The binding site on this redoxin domain-containing protein from leotiomyceta posed a mixed chemical problem: exposed hydrophobic side chains needed covering, while the polar groups in neighbouring loops needed hydrogen-bond partners or access to water. The binder was a 120-residue nanobody, numbered here sequentially along its chain. All structures and binding effects described were computed, so however plausible, they remain predictions.

Target sequence: MLATRRSAATAIIRASRRAALFHSTRPSFVKVGDGLPDLEVLTENSPGNKVNLAKELKEGKGLIIGSPGAFSPACSAAYVPGFANHPKLTGAGKVFVVSVNDAFVTGAWSKVIDPEQKSGIRFLGDANGEFTKALDLDFDASSIFGNHRSKRYVLVIEDGKVQKTFIEPDNTGLNGKNMRDKAPRIFAKGS

Starting nanobody: EVQLVESGGGLVQAGGSLRLSCAASGFLRGVLVRTWYRQAPGKEREWVAAIVSSGKTVYADSVKGRFTISRDNSKNTVYLQMNSLKPEDTAVYYCNVLIQVSAYAQLQYWGQGTQVTVSS

Predicted structure:
């Protein structure tokens, strides 16, 4: 072992800082062919209602829509409504919106976005960012405010595997127009 | 730092009314939504009503038509007018504010809660 415990801690800190500073330049995100994280950490409507997307989407089609934050203007005005109102949404299978918020926030958000519950979209909270981090789709904004944020992303799932990825770069995550404009490719049959 | 203080709770007979207030200390900027929650003994906290920054309001089915959320932005205060109260409305009521502090970050603040007790 060539390094002391201090050297190992320094390397971890440096790697963590390097990942936070240069994360957008690394090609290490979730990729086509990956399975979903087998985690029971997402919440629906209340903190006690856990959801495991690896189990929910083990079979069949699904769509996972990642949002940097519930109630943000872009996500509430364009991004999520663009999917909720899309004519091909019913062909996507089970559809989930995930944000790094607690269950209370995401539950309230769903009632604002889909007050009649007609879209079938389920709004899930990733309160501790664990699901988002397991996909390597988080970025660390904690240097200013002490929380993790999700990138804006869409994953197309079939039989528990990622079939397509659409990932918005870091630092642009509150403008949902780019992801909405990709809806034809997201809902396209096959690939 | 923002602090939220609820007031207006108390004991009321079934069929009565109460008006809850939640005042925020300091200057609020970037408010996305203000929300009332409640928690009865031995139950999970549940969502009651919300008012979005645009002024749009939404309500839980159990309170729709009886409760009204409103706000006074000049006083950094949100209100919950509770009419036709039922014993099932007995709970500690909490206010919550969610703010956007940057393109990348949100903060959430909770009040300490105010007790509402509805006797039959």
């Amino acid at each position: 072992m060539l390094a002391t415990r201090r050297s190992a801690a320094t390397a971890i800190i440096r790697a963590s800082r390097r990942a936070a500073l240069f994360h957008s330049t690394r090609p290490s995100f979730v990729k086509v062919g990956d399975g979903l994280p087998d985690l029971e950490v997402l919440t629906e409507n209340s903190p006690g209602n856990k959801v495991n997307l690896a189990k929910e989407l083990k079979e069949g089609k699904g769509l996972i829509i990642g949002s940097p934050g519930a109630f943000s203007p872009a996500c509430s005005a364009a991004y999520v409504p663009g999917f909720a109102n899309h004519p091909k949404l019913t062909g996507a299978g089970k559809v989930f919106v995930v944000s790094v918020n607690d269950a209370f926030v995401t539950g309230a958000w769903s009632k604002v976005i889909d007050p009649e519950q007609k879209s079938g979209i389920r709004f899930l909270g990733d309160a501790n960012g664990e699901f988002t981090k397991a996909l390597d789709l988080d970025f660390d904004a904690s240097s200013i405010f002490g929380n993790h944020r999700s990138k804006r992303y869409v994953l197309v799932i079939e039989d528990g595997k990622v079939q397509k990825t659409f990932i918005e770069p870091d630092n642009t995550g509150l403008n949902g127009k780019n992801m909405r404009d990709k809806a034809p490719r997201i809902f396209a049959k096959g690939s | 730092e923002v602090q939220l203080v609820e007031s207006g709770g108390g004991l009321v007979q079934a069929g009565g009314s109460l008006r809850l207030s939640c005042a925020a200390s300091g200057f609020l900027r970037g408010v996305l939504v203000r929300t009332w929650y409640r928690q009865a003994p031995g139950k999970e906290r549940e969502w009651v009503a919300a008012i979005v920054s645009s002024g749009k309001t939404v309500y839980a089915d159990s309170v729709k038509g009886r409760f009204t959320i409103s706000r006074d932005n000049s006083k950094n205060t949100v209100y919950l007018q509770m009419n036709s109260l039922k014993p099932e409305d007995t709970a500690v009521y909490y206010c919550n504010v969610l703010i956007q502090v940057s393109a990348y970050a949100q903060l959430q603040y909770w009040g300490q809660g105010t007790q509402v007790t509805v006797s039959s």

In the starting model, all three of the nanobody's CDR loops reached the target, while framework residues Tyr37, Arg45 and Trp47 lay against the helix bearing the target's Phe104, Ala108 and Lys111. Each mutant was compared with the parent sequence, meaning the best design up to that point.

The first mutant was Leu32→Tyr, in CDR1, where the leucine rested on the target's Phe71. Making this edit sent predicted binding sharply down. No reliable complex emerged, perhaps because the larger, rigid ring could not fit beside Phe71.

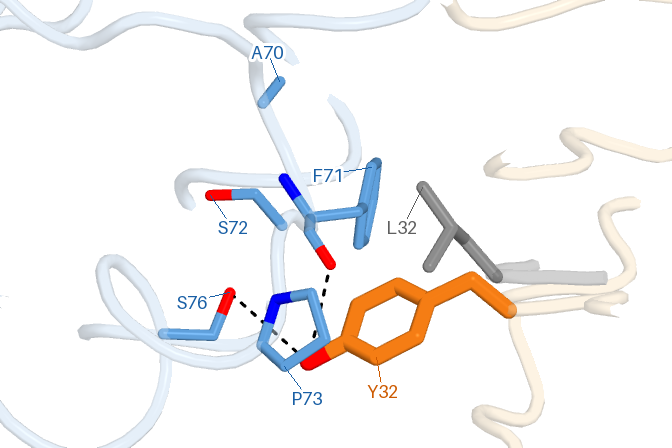
Leu32→Tyr near the target's Phe71, Ser72 and Pro73, with the old side chain gray, the new one orange and target residues blue. The close-ups each come from a single predicted structure, whose polar contacts are dashed; the description keeps to bonds found in a majority of the models.

Lys56→Arg + Gln106→Trp changed CDR2 and CDR3. The lysine had hydrogen-bonded to the backbone of the target's Val112, while the glutamine lay on Gly69 and bonded to Asn101, the Ala70 backbone and, through its own backbone, Asn147. Following these edits, modelled binding was greatly reduced and the binder's placement was uncertain. Tryptophan probably could not replace the glutamine's bonds, though the arginine may have contributed.

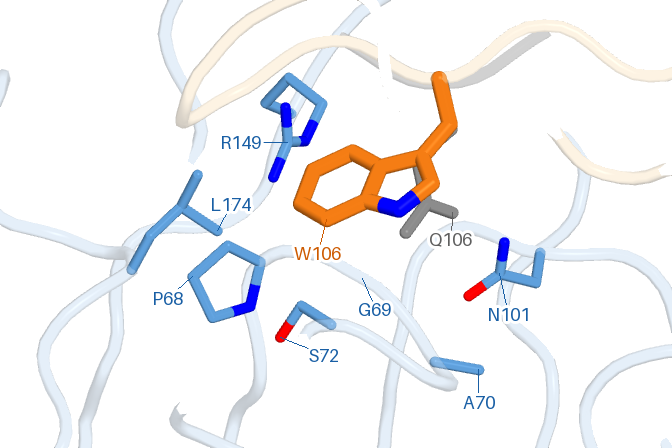
Gln106→Trp, laid onto the earlier design's pose, near the target's Gly69, Ala70 and Asn101.

Val33→Trp + Val101→Asp altered a CDR1 valine touching the target's Phe71 and a CDR3 valine with no stable contact. In predicted binding, this mutant was severely impaired. It found no dependable orientation; crowding at Phe71 was plausible, but could not be separated from the added charge.

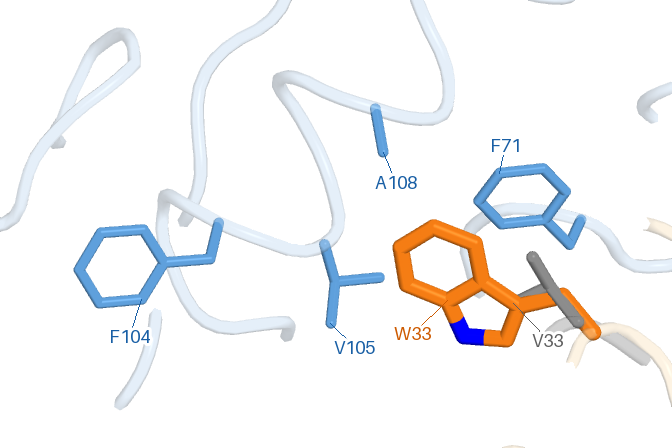
Val33→Trp near the target's Phe71, Val105 and Ala108.

Leu98→Asp + Val101→Met replaced a CDR3 leucine that also lay against the target's Phe71, along with the same uninvolved valine. With these edits, computed binding fell steeply, and the complex could not be modelled with confidence. A carboxylate is costly to bury against a phenyl ring, making the aspartate the likelier cause.

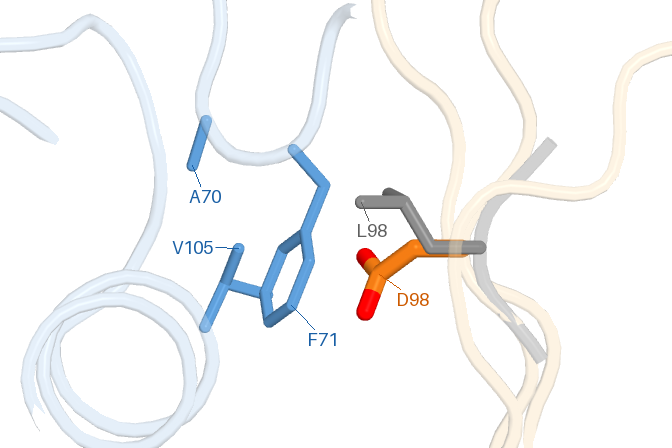
Leu98→Asp, laid onto the earlier design's pose, near the target's Ala70, Phe71 and Val105.

Gln108→Ser shortened a CDR3 side chain that hydrogen-bonded to the target's Asp102. Following the edit, predicted binding was essentially unaltered. Serine only grazed Asp102 and Val105, and the binder's Gln106 lost its backbone bond to Asn147, suggesting that neither bond was critical. The parent sequence was kept.

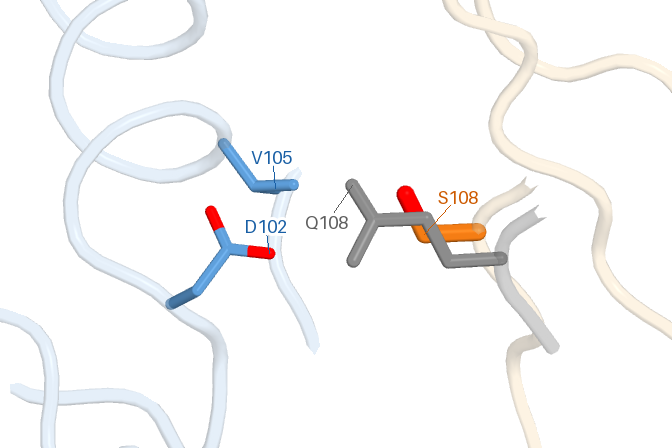
Gln108→Ser near the target's Asp102 and Val105.

Ser102→Ala + Tyr104→Asp both fell in CDR3. The serine had brushed the target's Arg149 and Leu174, while the tyrosine lay against Phe139 and Asn171 and bonded to the latter's backbone. Binding-wise, the mutant was predicted to be impaired. Alanine made no lasting contact, and aspartate touched Asn171 and formed a salt bridge with Arg149 but left Phe139. The ion pair apparently did not repay the pair's combined losses, possibly because charges must shed water to meet.

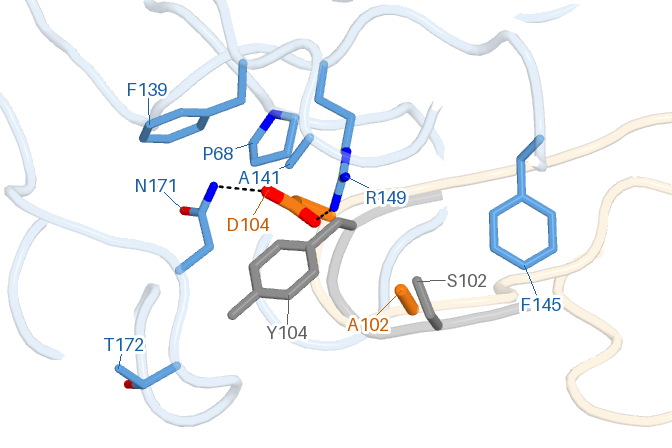
Tyr104→Asp and Ser102→Ala near the target's Phe139, Arg149 and Asn171.

Val33→Ile + Val101→Arg enlarged the valine on the target's Phe71 and put a positive charge at the position with no stable contact. These edits brought modelled binding down. Isoleucine still met Phe71, arginine found no regular partner, and the binder's Gln106 lost its bond to Asn147. Since that bond had been lost before at no evident cost, the contacts left the decline unexplained.

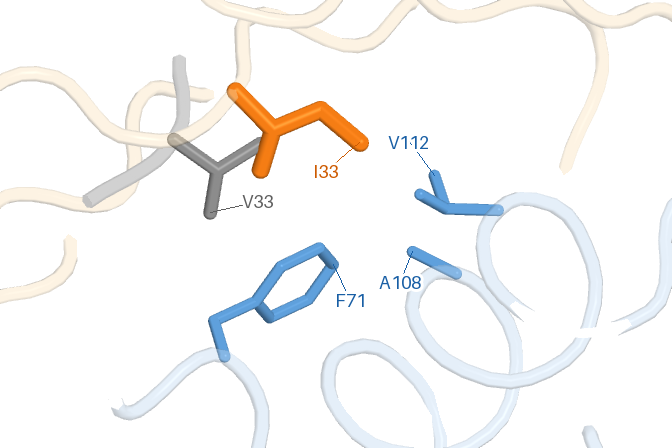
Val33→Ile near the target's Phe71, Ala108 and Val112.

Leu98→Pro + Tyr104→Gln exchanged the CDR3 residues covering the target's Phe71 and its Phe139 and Asn171, respectively. Afterwards, computed binding was much reduced, with no trustworthy model of the complex. Proline offers less hydrophobic reach and restricts the backbone, so it may have distorted the base of CDR3, although the glutamine's share was unknown.

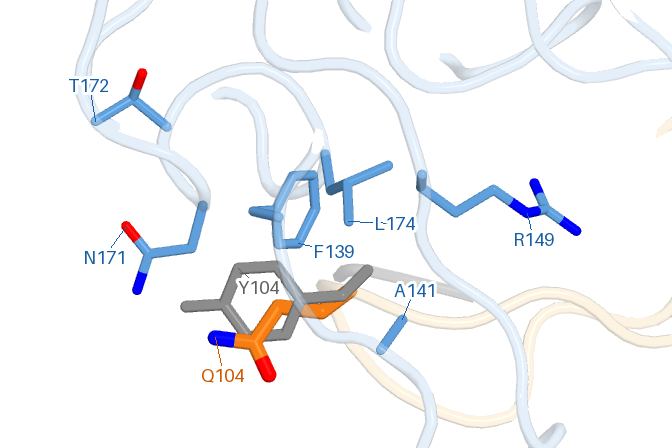
Tyr104→Gln near the target's Phe139, Arg149 and Asn171.

Leu98→Trp changed that leucine on the target's Phe71 by itself. In predicted binding, the mutant was badly impaired, and it could not be placed reliably. Together with the aspartate and proline mutants, this suggested that the position needed leucine's size and shape as well as its hydrophobicity.

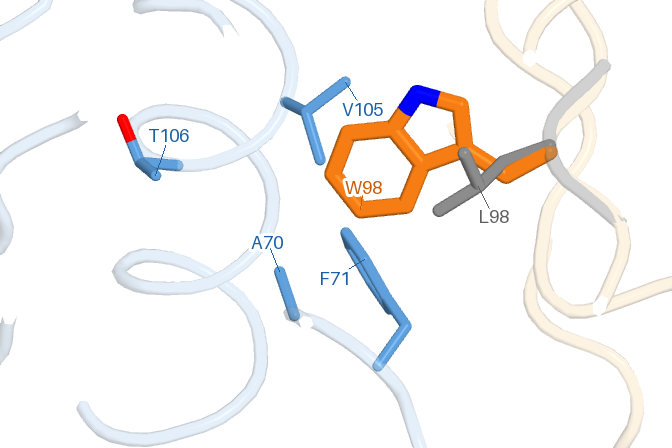
Leu98→Trp, laid onto the earlier design's pose, near the target's Ala70, Phe71 and Val105.

Tyr104→Asp + Gln106→Leu replaced the ring on the target's Phe139 and the amide bonded to its Ala70 and Asn101. With both edits, modelled binding dropped a long way and no convincing arrangement remained. The earlier Asp104 mutant had kept a defined complex, so the extra damage plausibly came from leucine, whose side chain cannot hydrogen-bond.

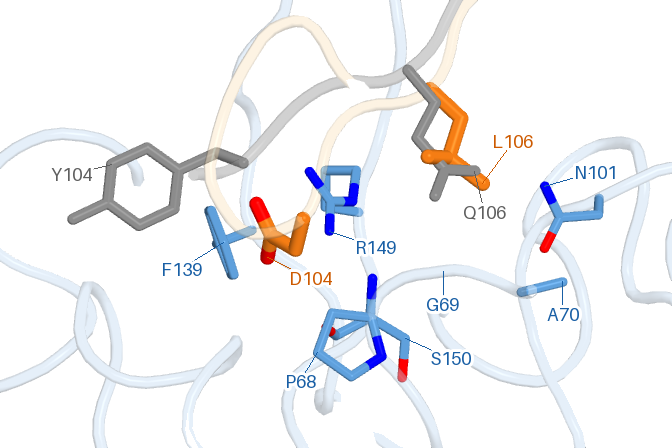
Tyr104→Asp and Gln106→Leu, laid onto the earlier design's pose, near the target's Ala70, Asn101 and Phe139.

Leu32→Asn put a polar group of similar size where the CDR1 leucine met the target's Phe71. Following the edit, predicted binding was reduced. Asparagine still touched Phe71 and added a bond to its backbone, while the binder's Ala103 lost contact with the target's Leu174. A hydrogen bond seemed a poor trade for snug aliphatic packing.

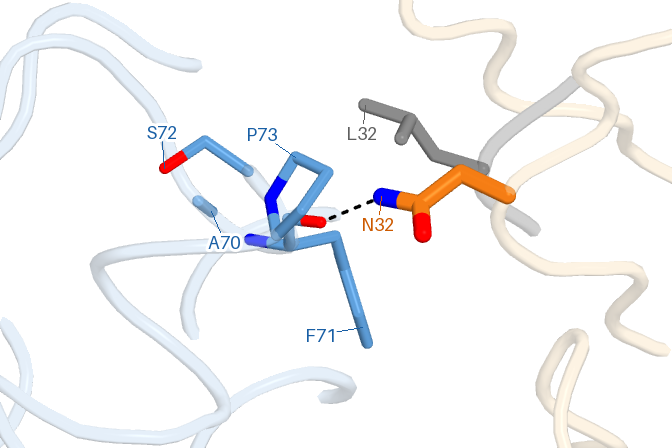
Leu32→Asn near the target's Ala70, Phe71 and Ser72.

Lys56→Leu + Ala103→Gln altered the CDR2 lysine bonded to the target's Val112 backbone and a CDR3 alanine that touched Leu174 and bonded through its backbone to Arg149. Computed binding was impaired in this mutant. Leucine only skimmed Val112, glutamine hardly reached Leu174, and both hydrogen bonds were gone; either edit could have been responsible.

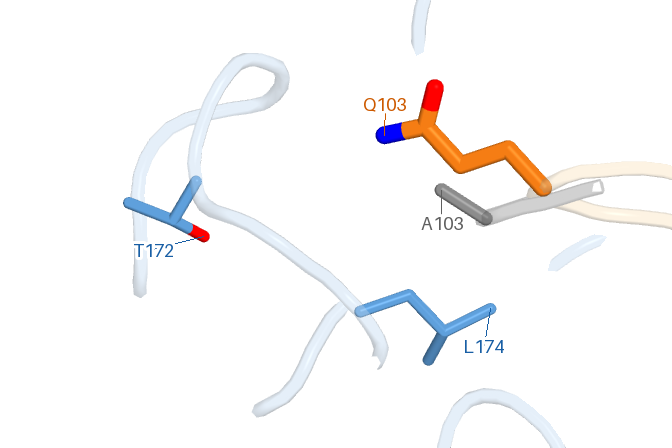
Ala103→Gln near the target's Thr172 and Leu174.

Tyr104→Gly removed the side chain that lay against the target's Phe139 and Asn171. Predicted binding stayed about where it was, and the parent sequence was retained. Glycine gave up those contacts but made a backbone hydrogen bond to Arg149. Either this compensated, or tyrosine had been contributing little.

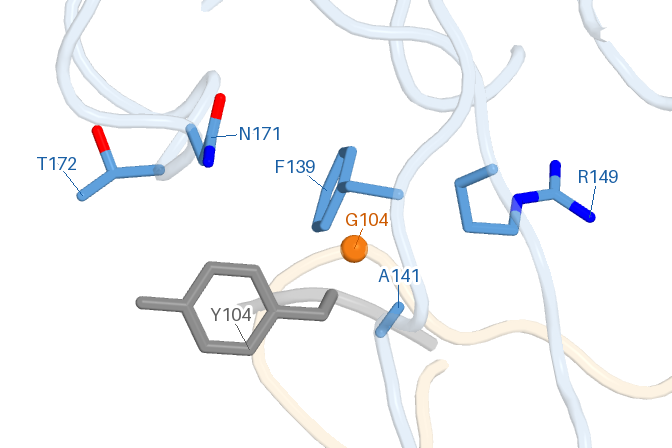
Tyr104→Gly near the target's Phe139, Arg149 and Asn171.

Tyr104→Trp set a larger ring in place of the same tyrosine, with its contacts to the target's Phe139 and Asn171. Following the edit, modelled binding was enhanced, and this mutant became the parent sequence. Tryptophan kept both packing partners, although the bond to the Asn171 backbone and the binder's Gln106 bond to Asn147 disappeared. A broader nonpolar surface probably suited this spot better than a phenol did.

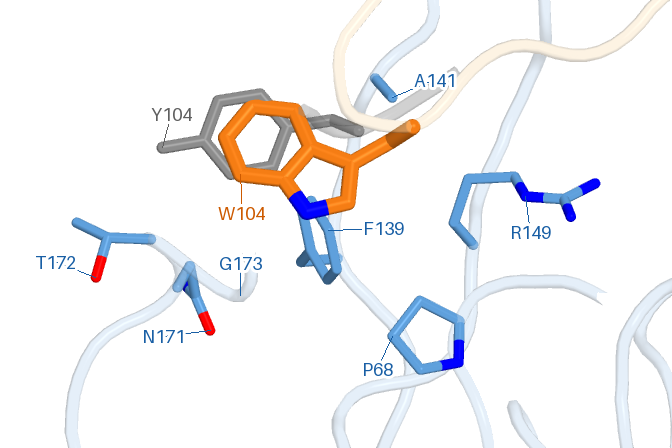
Tyr104→Trp near the target's Pro68, Phe139 and Asn171.

Ser54→Asp + Trp104→Phe changed a CDR2 serine with no consistent target contact and the tryptophan resting on the target's Phe139 and Asn171. Predicted binding improved again, and both edits were carried forward. Aspartate remained without a partner, whereas phenylalanine reached Pro68 and Thr172 as well as Phe139 and Asn171. The binder's Ser102 gained a bond to the target's Ala141 backbone, and its Ala105 traded Phe145 for Ala141 and Asn147. A compact ring without a hydroxyl may have let CDR3 settle more closely, but an effect of the aspartate could not be excluded.

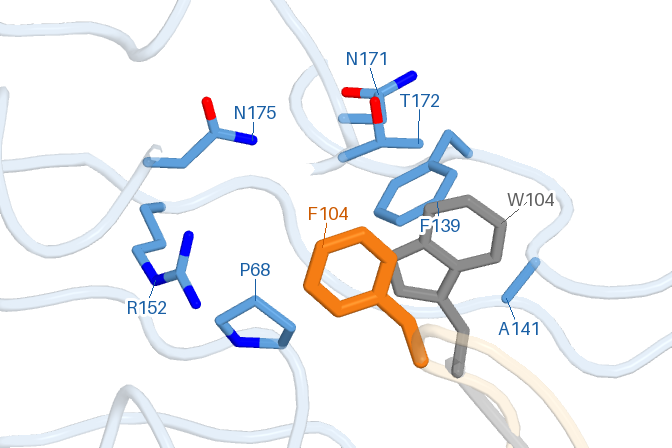
Trp104→Phe near the target's Pro68, Phe139, Asn171 and Thr172.

The best design overall was therefore the starting nanobody with Ser54→Asp + Tyr104→Phe. It was predicted to bind far better than the start, with a confidently modelled interface.

Final nanobody: EVQLVESGGGLVQAGGSLRLSCAASGFLRGVLVRTWYRQAPGKEREWVAAIVSDGKTVYADSVKGRFTISRDNSKNTVYLQMNSLKPEDTAVYYCNVLIQVSAFAQLQYWGQGTQVTVSS

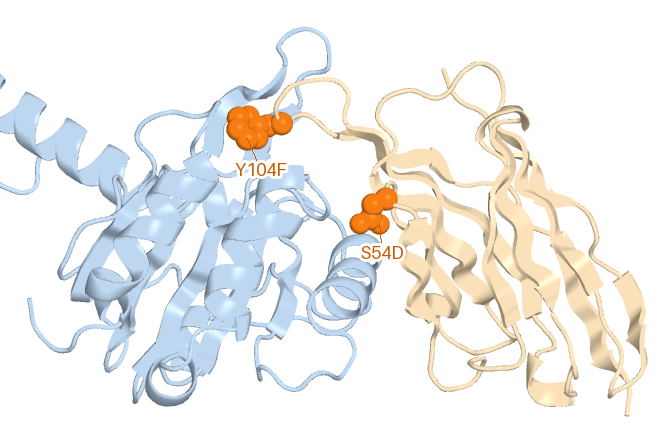
The final complex, with the target pale blue, the binder pale orange and the side chains that differ from the start as orange spheres.

For this target, the predictions favored modestly sized aliphatic side chains around its Phe71, supplied by the binder's Leu32, Val33 and Leu98. They also favored keeping the binder's Gln106, whose amide could satisfy the target's Ala70 backbone and Asn101, although this residue and Val33 were only edited in pairs. The gains came with a hydrophobic aromatic ring at binder position 104, facing the target's Phe139 and Asn171: tryptophan helped alone, and phenylalanine with Asp54 did best. Binder position 108 tolerated a smaller polar residue. The framework's Tyr37, Arg45, Trp47 and Trp110 covered the target's helix in the final model but went untested. The predictions argued against bulky rings or polar groups beside Phe71, against a nonpolar residue at binder position 106, and against trading hydrophobic packing for a single hydrogen bond or salt bridge.